# Reading mutations in a minibinder against SdhE

A protein surface that mixes prolines and leucines with charged side chains poses a chemical problem: a binder has to cover the nonpolar groups while leaving the polar ones either a partner or access to water. Here that surface belongs to the FAD assembly factor SdhE from Pseudomonadota, and the binder is a helical miniprotein of 88 residues.

Target sequence: MRWRCRRGMRELDVLLERFARERLDTASTAERRAFERLLELPDPLLVEYLLRGGTPPDPELAQLITLILTPARRA

Starting binder: MSKKEIRKLLLLYFDLIVEYYYEKKGKSLKEYYKNREKYVDKFLKFLFKSMKTEEEFYNYLKKNYGEVFDDRDIKHFAKAVKALRKMQ

Predicted starting complex, target first:
Amino acid sequence: MRWRCRRGMRELDVLLERFARERLDTASTAERRAFERLLELPDPLLVEYLLRGGTPPDPELAQLITLILTPARRA
Amino acid sequence: MSKKEIRKLLLLYFDLIVEYYYEKKGKSLKEYYKNREKYVDKFLKFLFKSMKTEEEFYNYLKKNYGEVFDDRDIKHFAKAVKALRKMQ
Repeated sequence: MRWRCRRGMRELDVLLERFARERLDTASTAERRAFERLLELPDPLLVEYLLRGGTPPDPELAQLITLILTPARRA
Repeated sequence: MSKKEIRKLLLLYFDLIVEYYYEKKGKSLKEYYKNREKYVDKFLKFLFKSMKTEEEFYNYLKKNYGEVFDDRDIKHFAKAVKALRKMQ
């Protein structure tokens, strides 16, 4: 059995899909590029940064992760 | 990616290998996590001694851990191993 079933991929998809829906259309060019770079990361790092509190050393990615984790409005 | 970030990725991939096989055997992971850096270093030393190219790393990882990882993961894993080798 592949490890993907155990790494919280559903939660990851929800966070990424929400960011794309809520913020991507009005995102700056820098934010769009950072999002594309984020999506190219290996899945274990995505899990680490989005679900387990890790912070990437790249400040643009770190700031983007903060935006992804913060809903556009308090729901 | 920085050398630190590549090494973190390799630690995470190796964790997944060990967790997969230990969980199949019902084995405790306590000793592994206590010593994981040493186990990862030993694994990387073997890979670097035995292979040089990304393709060789991919083929080895797919053959031995294809049950754990899909092709996307194996490609990222092999790329990370090659990248770290270049930085040594």

Every structure here is a prediction, and every binding outcome is inferred from those predictions rather than measured. Each design is made from the baseline, the best design so far, and compared with it. The first baseline is the starting binder, which the calculation cannot place reliably on SdhE. Residues belong to the binder unless marked as the target's.

## Design 1: p.Glu5Gln, p.Leu16Arg, p.Tyr20Asn

With p.Glu5Gln, p.Leu16Arg and p.Tyr20Asn, the design ranks lower than the start. Helix 1 loses an acid, trades a leucine for a cation and exchanges an aromatic ring for a small amide. Neither binder has a dependable pose, so contacts cannot explain the difference.

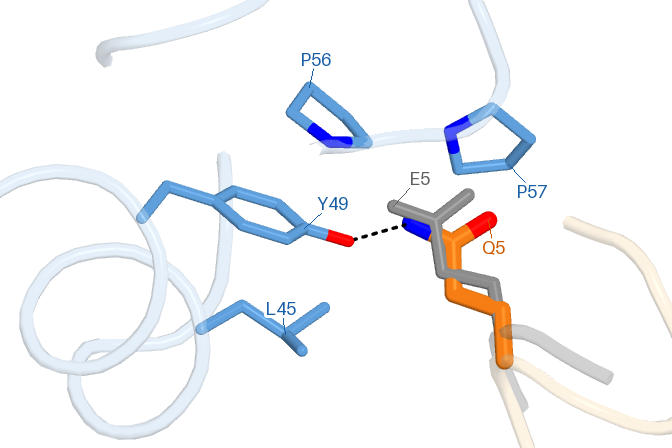
The site of p.Glu5Gln with target Leu45, Tyr49, Pro56 and Pro57; in close-ups the old side chain is gray, the new one orange and target residues blue. These views use one predicted model apiece and draw its polar contacts as dashes; the text counts only contacts that most of the models share.

## Design 2: p.Leu16Arg, p.Val68Ile

Pairing p.Leu16Arg in helix 1 with p.Val68Ile in helix 3 is predicted to be deleterious. Again there is no trustworthy interface to read. Both designs so far put arginine at position 16, which casts suspicion on that charge, but neither tests it alone.

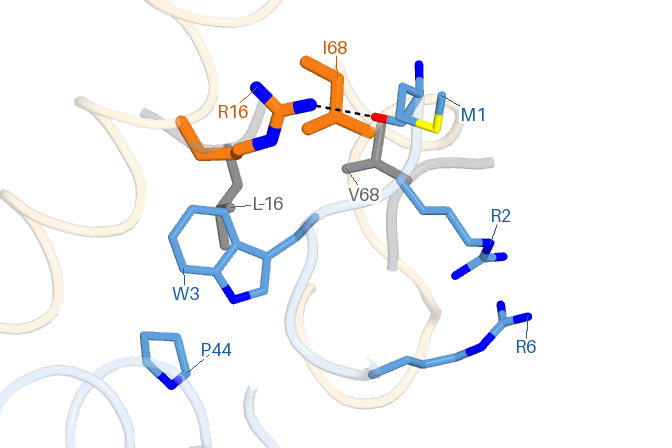
Mutations p.Leu16Arg and p.Val68Ile, with target Met1, Arg2, Trp3, Arg6 and Pro44.

## Design 3: p.Glu5Ala, p.His76Met

The combination of p.Glu5Ala and p.His76Met is favored by the calculation, and a credible pose appears. Met76, in helix 4, rests against target Pro42, while Ala5 makes no consistent contact. A flexible, nonpolar methionine plausibly suits the proline ring better than a polar histidine does, although the two mutations are not tested separately. Both enter the baseline.

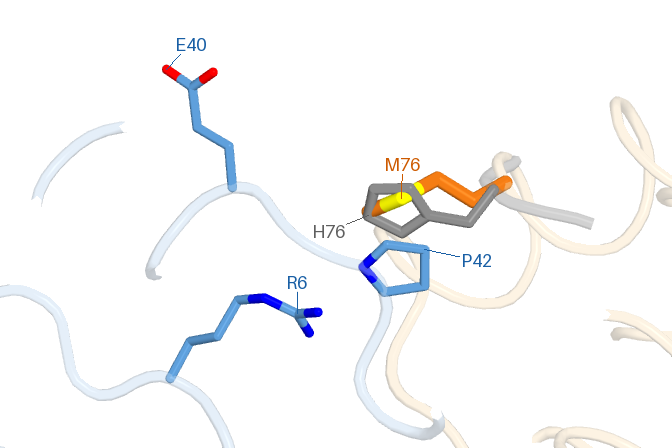
Mutation p.His76Met, with target Arg6, Glu40 and Pro42.

## Design 4: p.Arg7Lys, p.Asp73Thr

After p.Arg7Lys and p.Asp73Thr, computed binding goes down sharply, and the pose becomes uncertain. In the baseline, Arg7 of helix 1 has no regular partner. Asp73 of helix 4 lies against target Pro42 and Asp43 and hydrogen-bonds to the latter's backbone, despite the two acids' like charges. Threonine, which branches close to the backbone, may fit this spot poorly, but an effect of Lys7 cannot be excluded.

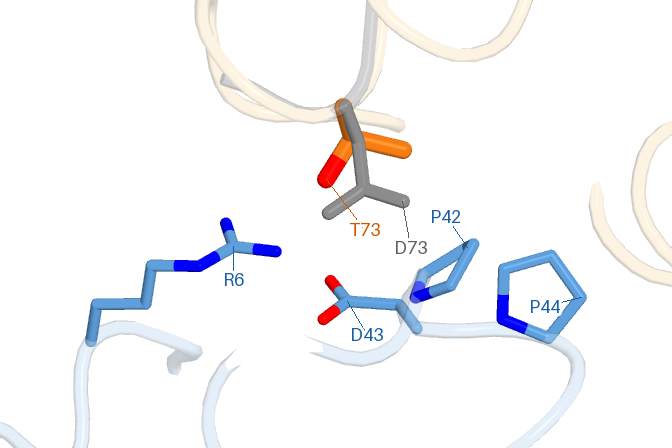
Mutation p.Asp73Thr overlaid on the baseline pose, with target Arg6, Pro42, Asp43 and Pro44.

## Design 5: p.Glu19Asp, p.Asp73Thr, p.Met76Leu

Together, p.Glu19Asp, p.Asp73Thr and p.Met76Leu are strongly disfavored by the calculation, which finds no reliable placement. Three contacts are altered at once: the salt bridge from Glu19 in helix 1 to target Arg52, the Asp73 hydrogen bond, and Met76 against target Pro42. Aspartate has less reach than glutamate, and leucine is less pliable than methionine, so any of the three changes could contribute.

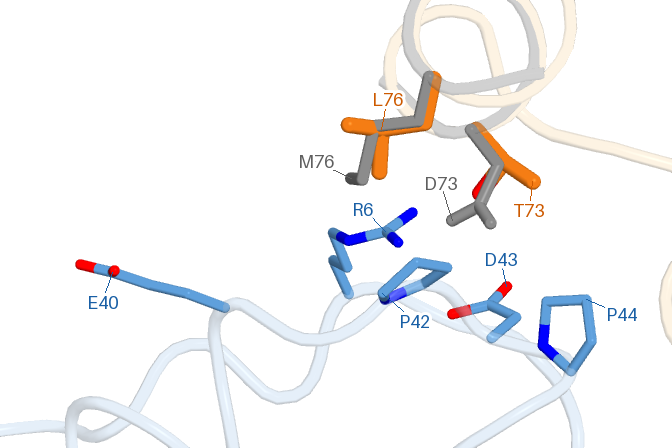
Mutations p.Asp73Thr and p.Met76Leu overlaid on the baseline pose, with target residues including Glu40, Pro42 and Asp43.

## Design 6: p.Leu12Tyr, p.Leu16Met, p.Asp73Ala

The set p.Leu12Tyr, p.Leu16Met and p.Asp73Ala is predicted to be roughly neutral. In the baseline, Leu12 meets target Glu48, Leu16 covers target Pro44, and Asp73 bonds to target Asp43. The variant docks differently, and none of the three new residues keeps a lasting contact. A similar rank in another pose says little about what the original interface tolerates. The baseline stays.

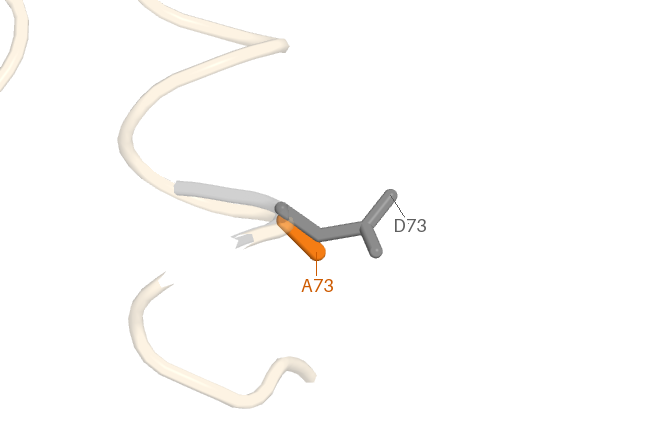
Mutation p.Asp73Ala, with the old binder overlaid on the new pose and no target residue near enough to draw.

## Design 7: p.Glu19Asp, p.Arg72Asp

Carrying p.Glu19Asp and p.Arg72Asp, this design is expected to be a much weaker binder, and it has no well-defined pose. The baseline's Arg72, in helix 4, lies against target Arg6 and Glu40 and hydrogen-bonds to the target backbone at Leu39, Glu40 and Leu41. An aspartate side chain cannot donate such bonds. Shortening Glu19 may also strain its salt bridge.

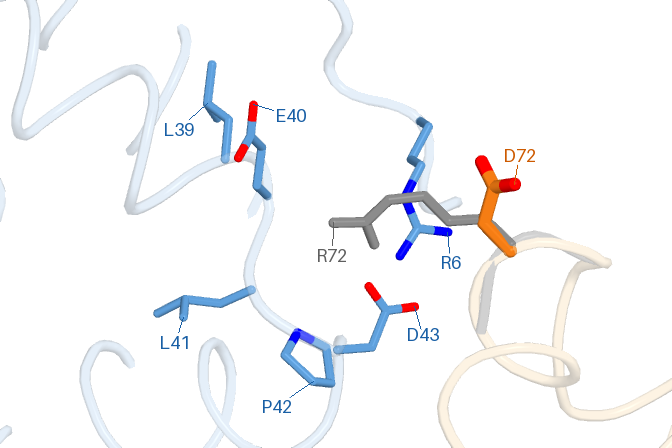
Mutation p.Arg72Asp overlaid on the baseline pose, with target Arg6 and Leu39 through Asp43.

## Design 8: p.Ala5Glu, p.Val68Ile, p.Asp70Ser

With p.Ala5Glu, p.Val68Ile and p.Asp70Ser, computed binding goes up, and the pose shifts. The loop residue Asp70 sits near target Asp43 in the baseline, whereas Ser70 is uncharged and has no regular partner. Ile68 grazes target Cys5, a contact valine lacks, and position 5 returns to glutamate without engaging the target. Relief of charge repulsion is a reasonable but unisolated explanation. All three mutations carry forward.

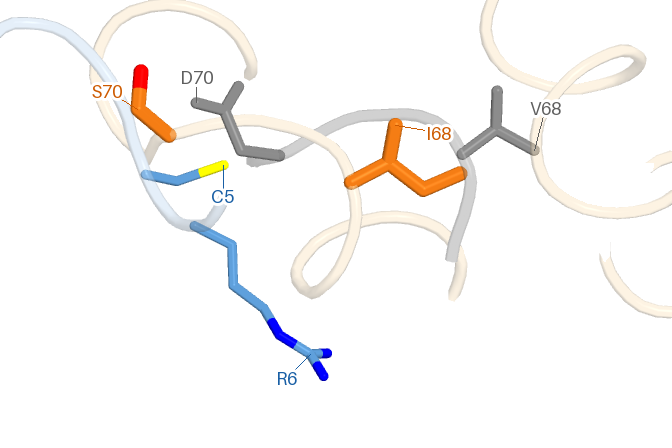
Mutations p.Asp70Ser and p.Val68Ile, with target Cys5 and Arg6.

## Design 9: p.Tyr13Phe, p.Glu19Lys, p.Ile68Glu

The design with p.Tyr13Phe, p.Glu19Lys and p.Ile68Glu ranks far lower and cannot be placed with confidence. Phenylalanine retains the ring that Tyr13, in helix 1, sets against target Pro42 and Pro44, and Ile68 has only a glancing contact to lose. Lys19 is the likeliest culprit, since it would turn attraction to target Arg52 into repulsion, though the other changes may matter too.

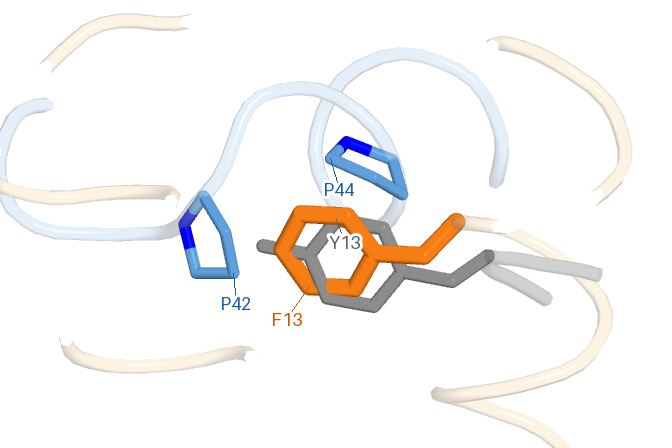
Mutation p.Tyr13Phe, with target Pro42 and Pro44.

## Design 10: p.Asp73Asn

On its own, p.Asp73Asn is predicted to be beneficial. Asn73 keeps both the packing against target Asp43 and the bond to its backbone, and adds a hydrogen bond to its side chain. The amide has nearly the shape of the carboxylate, so the gain probably comes from replacing a repelling charge with a donor while preserving the fit. Asn73 joins the baseline.

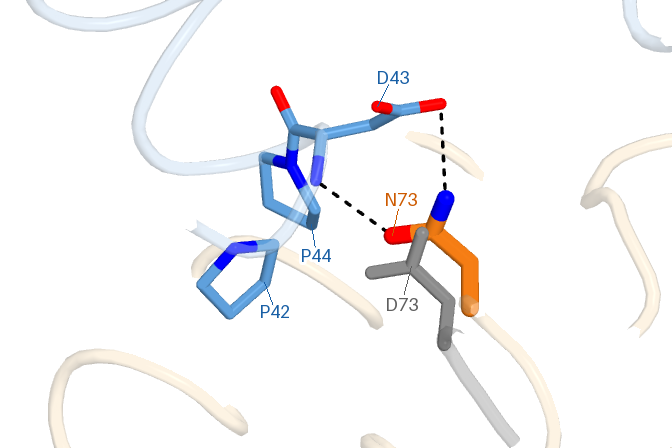
Mutation p.Asp73Asn, with target Pro42, Asp43 and Pro44.

## Design 11: p.Arg72Met, p.Asn73Arg

Introducing p.Arg72Met and p.Asn73Arg sends computed binding far down and leaves no dependable pose. Methionine cannot reproduce the bonds from Arg72 to the backbone of target Glu40 and Leu41. Arg73 complements target Asp43 in charge but may be too long to take over asparagine's close hydrogen bonds.

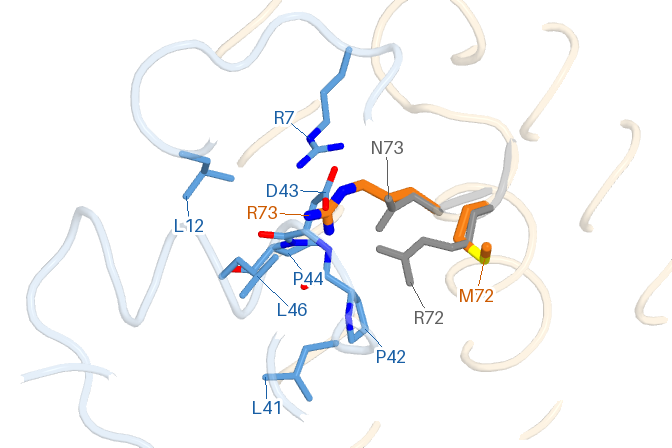
Mutations p.Arg72Met and p.Asn73Arg overlaid on the baseline pose, with target residues including Leu41 through Pro44.

## Design 12: p.Phe48Tyr, p.Ser50Asn, p.Ile68Val

With p.Phe48Tyr, p.Ser50Asn and p.Ile68Val, the design ranks about the same. Positions 48 and 50, in helix 2, make no persistent target contact before or after, and by now the same holds for position 68. This suggests that the earlier brush with target Cys5 matters little. The baseline is unchanged.

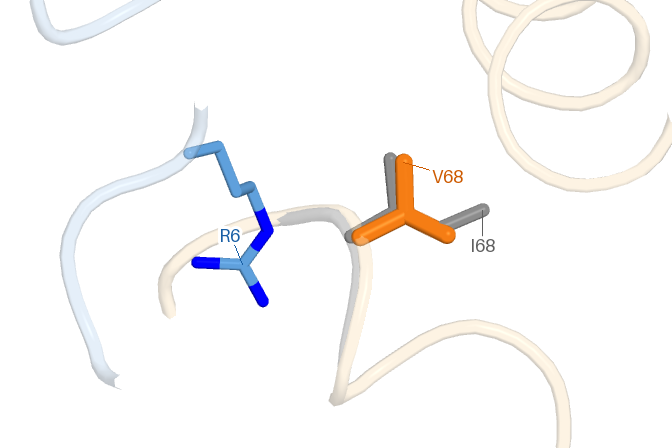
Mutation p.Ile68Val, with target Arg6.

## Design 13: p.Lys8Gln, p.Leu9Tyr

The helix 1 mutations p.Lys8Gln and p.Leu9Tyr are predicted to be strongly deleterious. Gln8 gives up a marginal contact with target Glu48. Tyr9 meets target Pro42 and Leu45 as leucine does, but the binder shifts and Tyr13 loses contact with target Pro42. The larger ring may be displacing its neighbor: a residue can keep its own partners while the packing around it suffers.

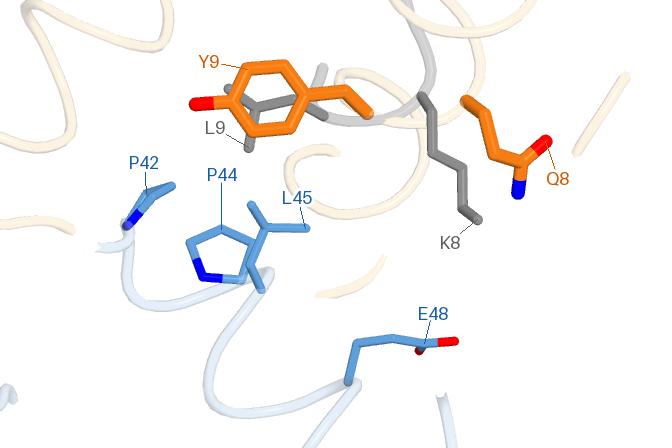
Mutations p.Leu9Tyr and p.Lys8Gln, with target Pro42, Pro44, Leu45 and Glu48.

## Design 14: p.Lys25Glu, p.Ser70Tyr, p.Met76Gln

Combining p.Lys25Glu, p.Ser70Tyr and p.Met76Gln is heavily disfavored by the calculation. The contacts do not explain this. Tyr70 gains packing and a hydrogen bond with target Arg6, and Gln76 stays on target Pro42 while adding a bond to the backbone of target Glu40. Position 25, in helix 1, remains unengaged. Extra hydrogen bonds need not help, since polar groups must shed water to form them.

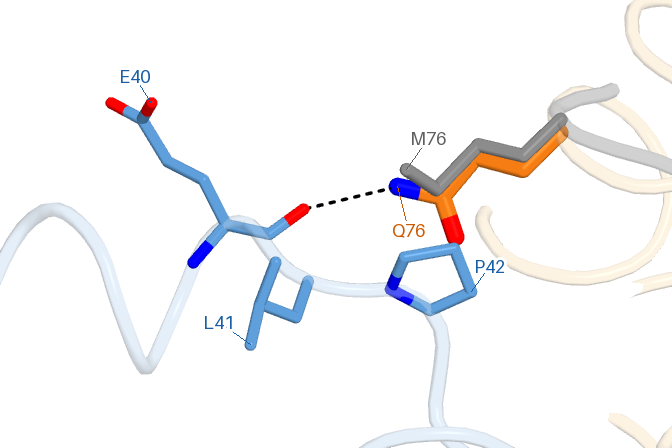
Mutation p.Met76Gln, with target Glu40, Leu41 and Pro42.

## Design 15: p.Glu19Gln

The p.Glu19Gln variant is expected to be a weaker binder. Glutamine still reaches target Arg52, but a hydrogen bond replaces the salt bridge. Because the two side chains are so alike in size, the comparison suggests that the negative charge itself is useful.

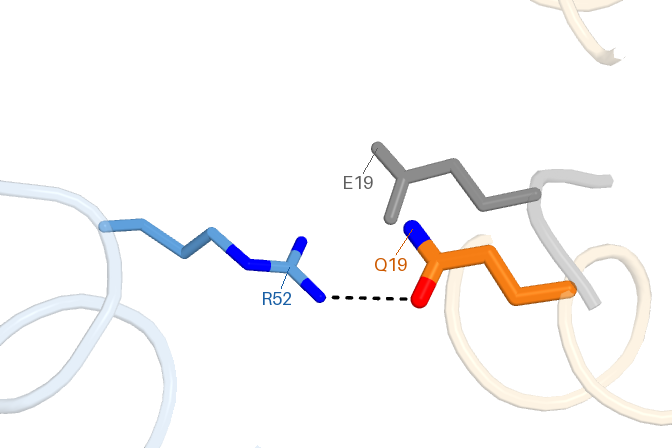
Mutation p.Glu19Gln, with target Arg52.

## Design 16: p.Arg72Trp

With p.Arg72Trp alone, the design ranks lower. In a shifted pose, tryptophan lies against target Trp3, Glu40, Leu41 and Pro42, but arginine's hydrogen bonds to the target backbone are gone. Broader packing apparently fails to compensate for those directed polar contacts.

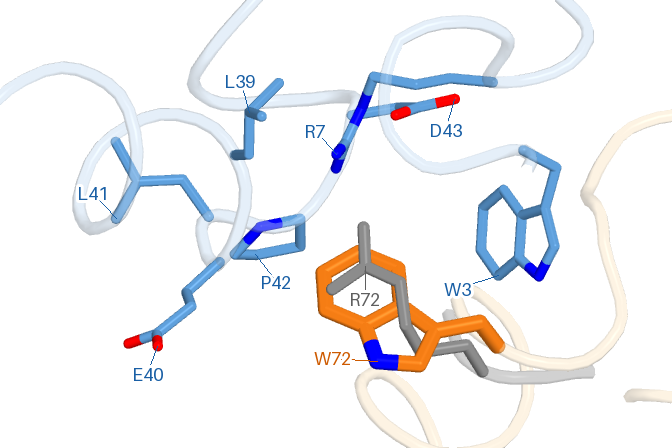
Mutation p.Arg72Trp, with target Trp3, Arg7 and Leu39 through Asp43.

## Design 17: p.Tyr13Arg, p.Arg72Val, p.Asn73Asp

Under p.Tyr13Arg, p.Arg72Val and p.Asn73Asp, computed binding drops steeply and no reliable pose remains. Arg13 removes the aromatic ring covering target Pro42 and Pro44, Val72 has no side-chain donors for the target backbone, and Asp73 restores an acid at the position facing target Asp43. Each is plausibly costly, but their shares cannot be separated.

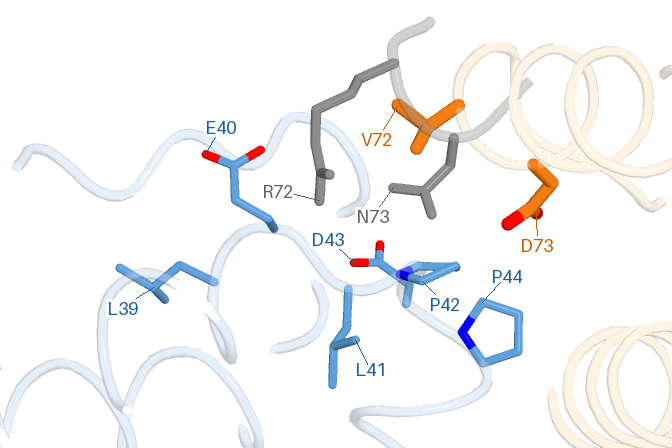
Mutations p.Arg72Val and p.Asn73Asp overlaid on the baseline pose, with target Leu39 through Pro44.

## The resulting binder

Design 10 is the best overall, differing from the start by p.Val68Ile, p.Asp70Ser, p.Asp73Asn and p.His76Met. It ranks far higher than the starting binder, though confidence in its predicted interface is only moderate.

Final sequence: MSKKEIRKLLLLYFDLIVEYYYEKKGKSLKEYYKNREKYVDKFLKFLFKSMKTEEEFYNYLKKNYGEIFSDRNIKMFAKAVKALRKMQ

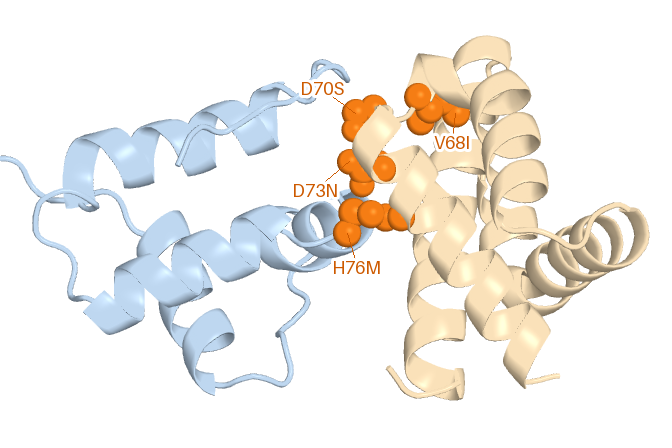
The whole final complex, with the target pale blue, the binder pale orange and side chains that differ from the start as orange spheres.

## What SdhE asks of a binder

The predictions favor a largely nonpolar cover over the target's Pro42 and Pro44. Helix 1 sets Leu9 against target Pro42 and Leu45, Leu12 against target Pro44 and Glu48, Tyr13 across both prolines, and Leu16 on target Pro44. From helix 4, Met76 adds a flexible contact with target Pro42.

Around this patch, they favor closely matched polar groups: arginine at 72 to donate hydrogen bonds to the target backbone, asparagine at 73 to pair with target Asp43, and glutamate at 19 to bridge to target Arg52. These preferences have the firmest support, because each is tested by a single mutation.

The predictions accordingly argue against an acid facing target Asp43, losing the charge at 19, and trading the donors at 72 for bulk. More tentatively, since the evidence comes from combined mutations, they favor a small neutral residue at 70 and disfavor a large ring at 9 or arginine at 13 or 16.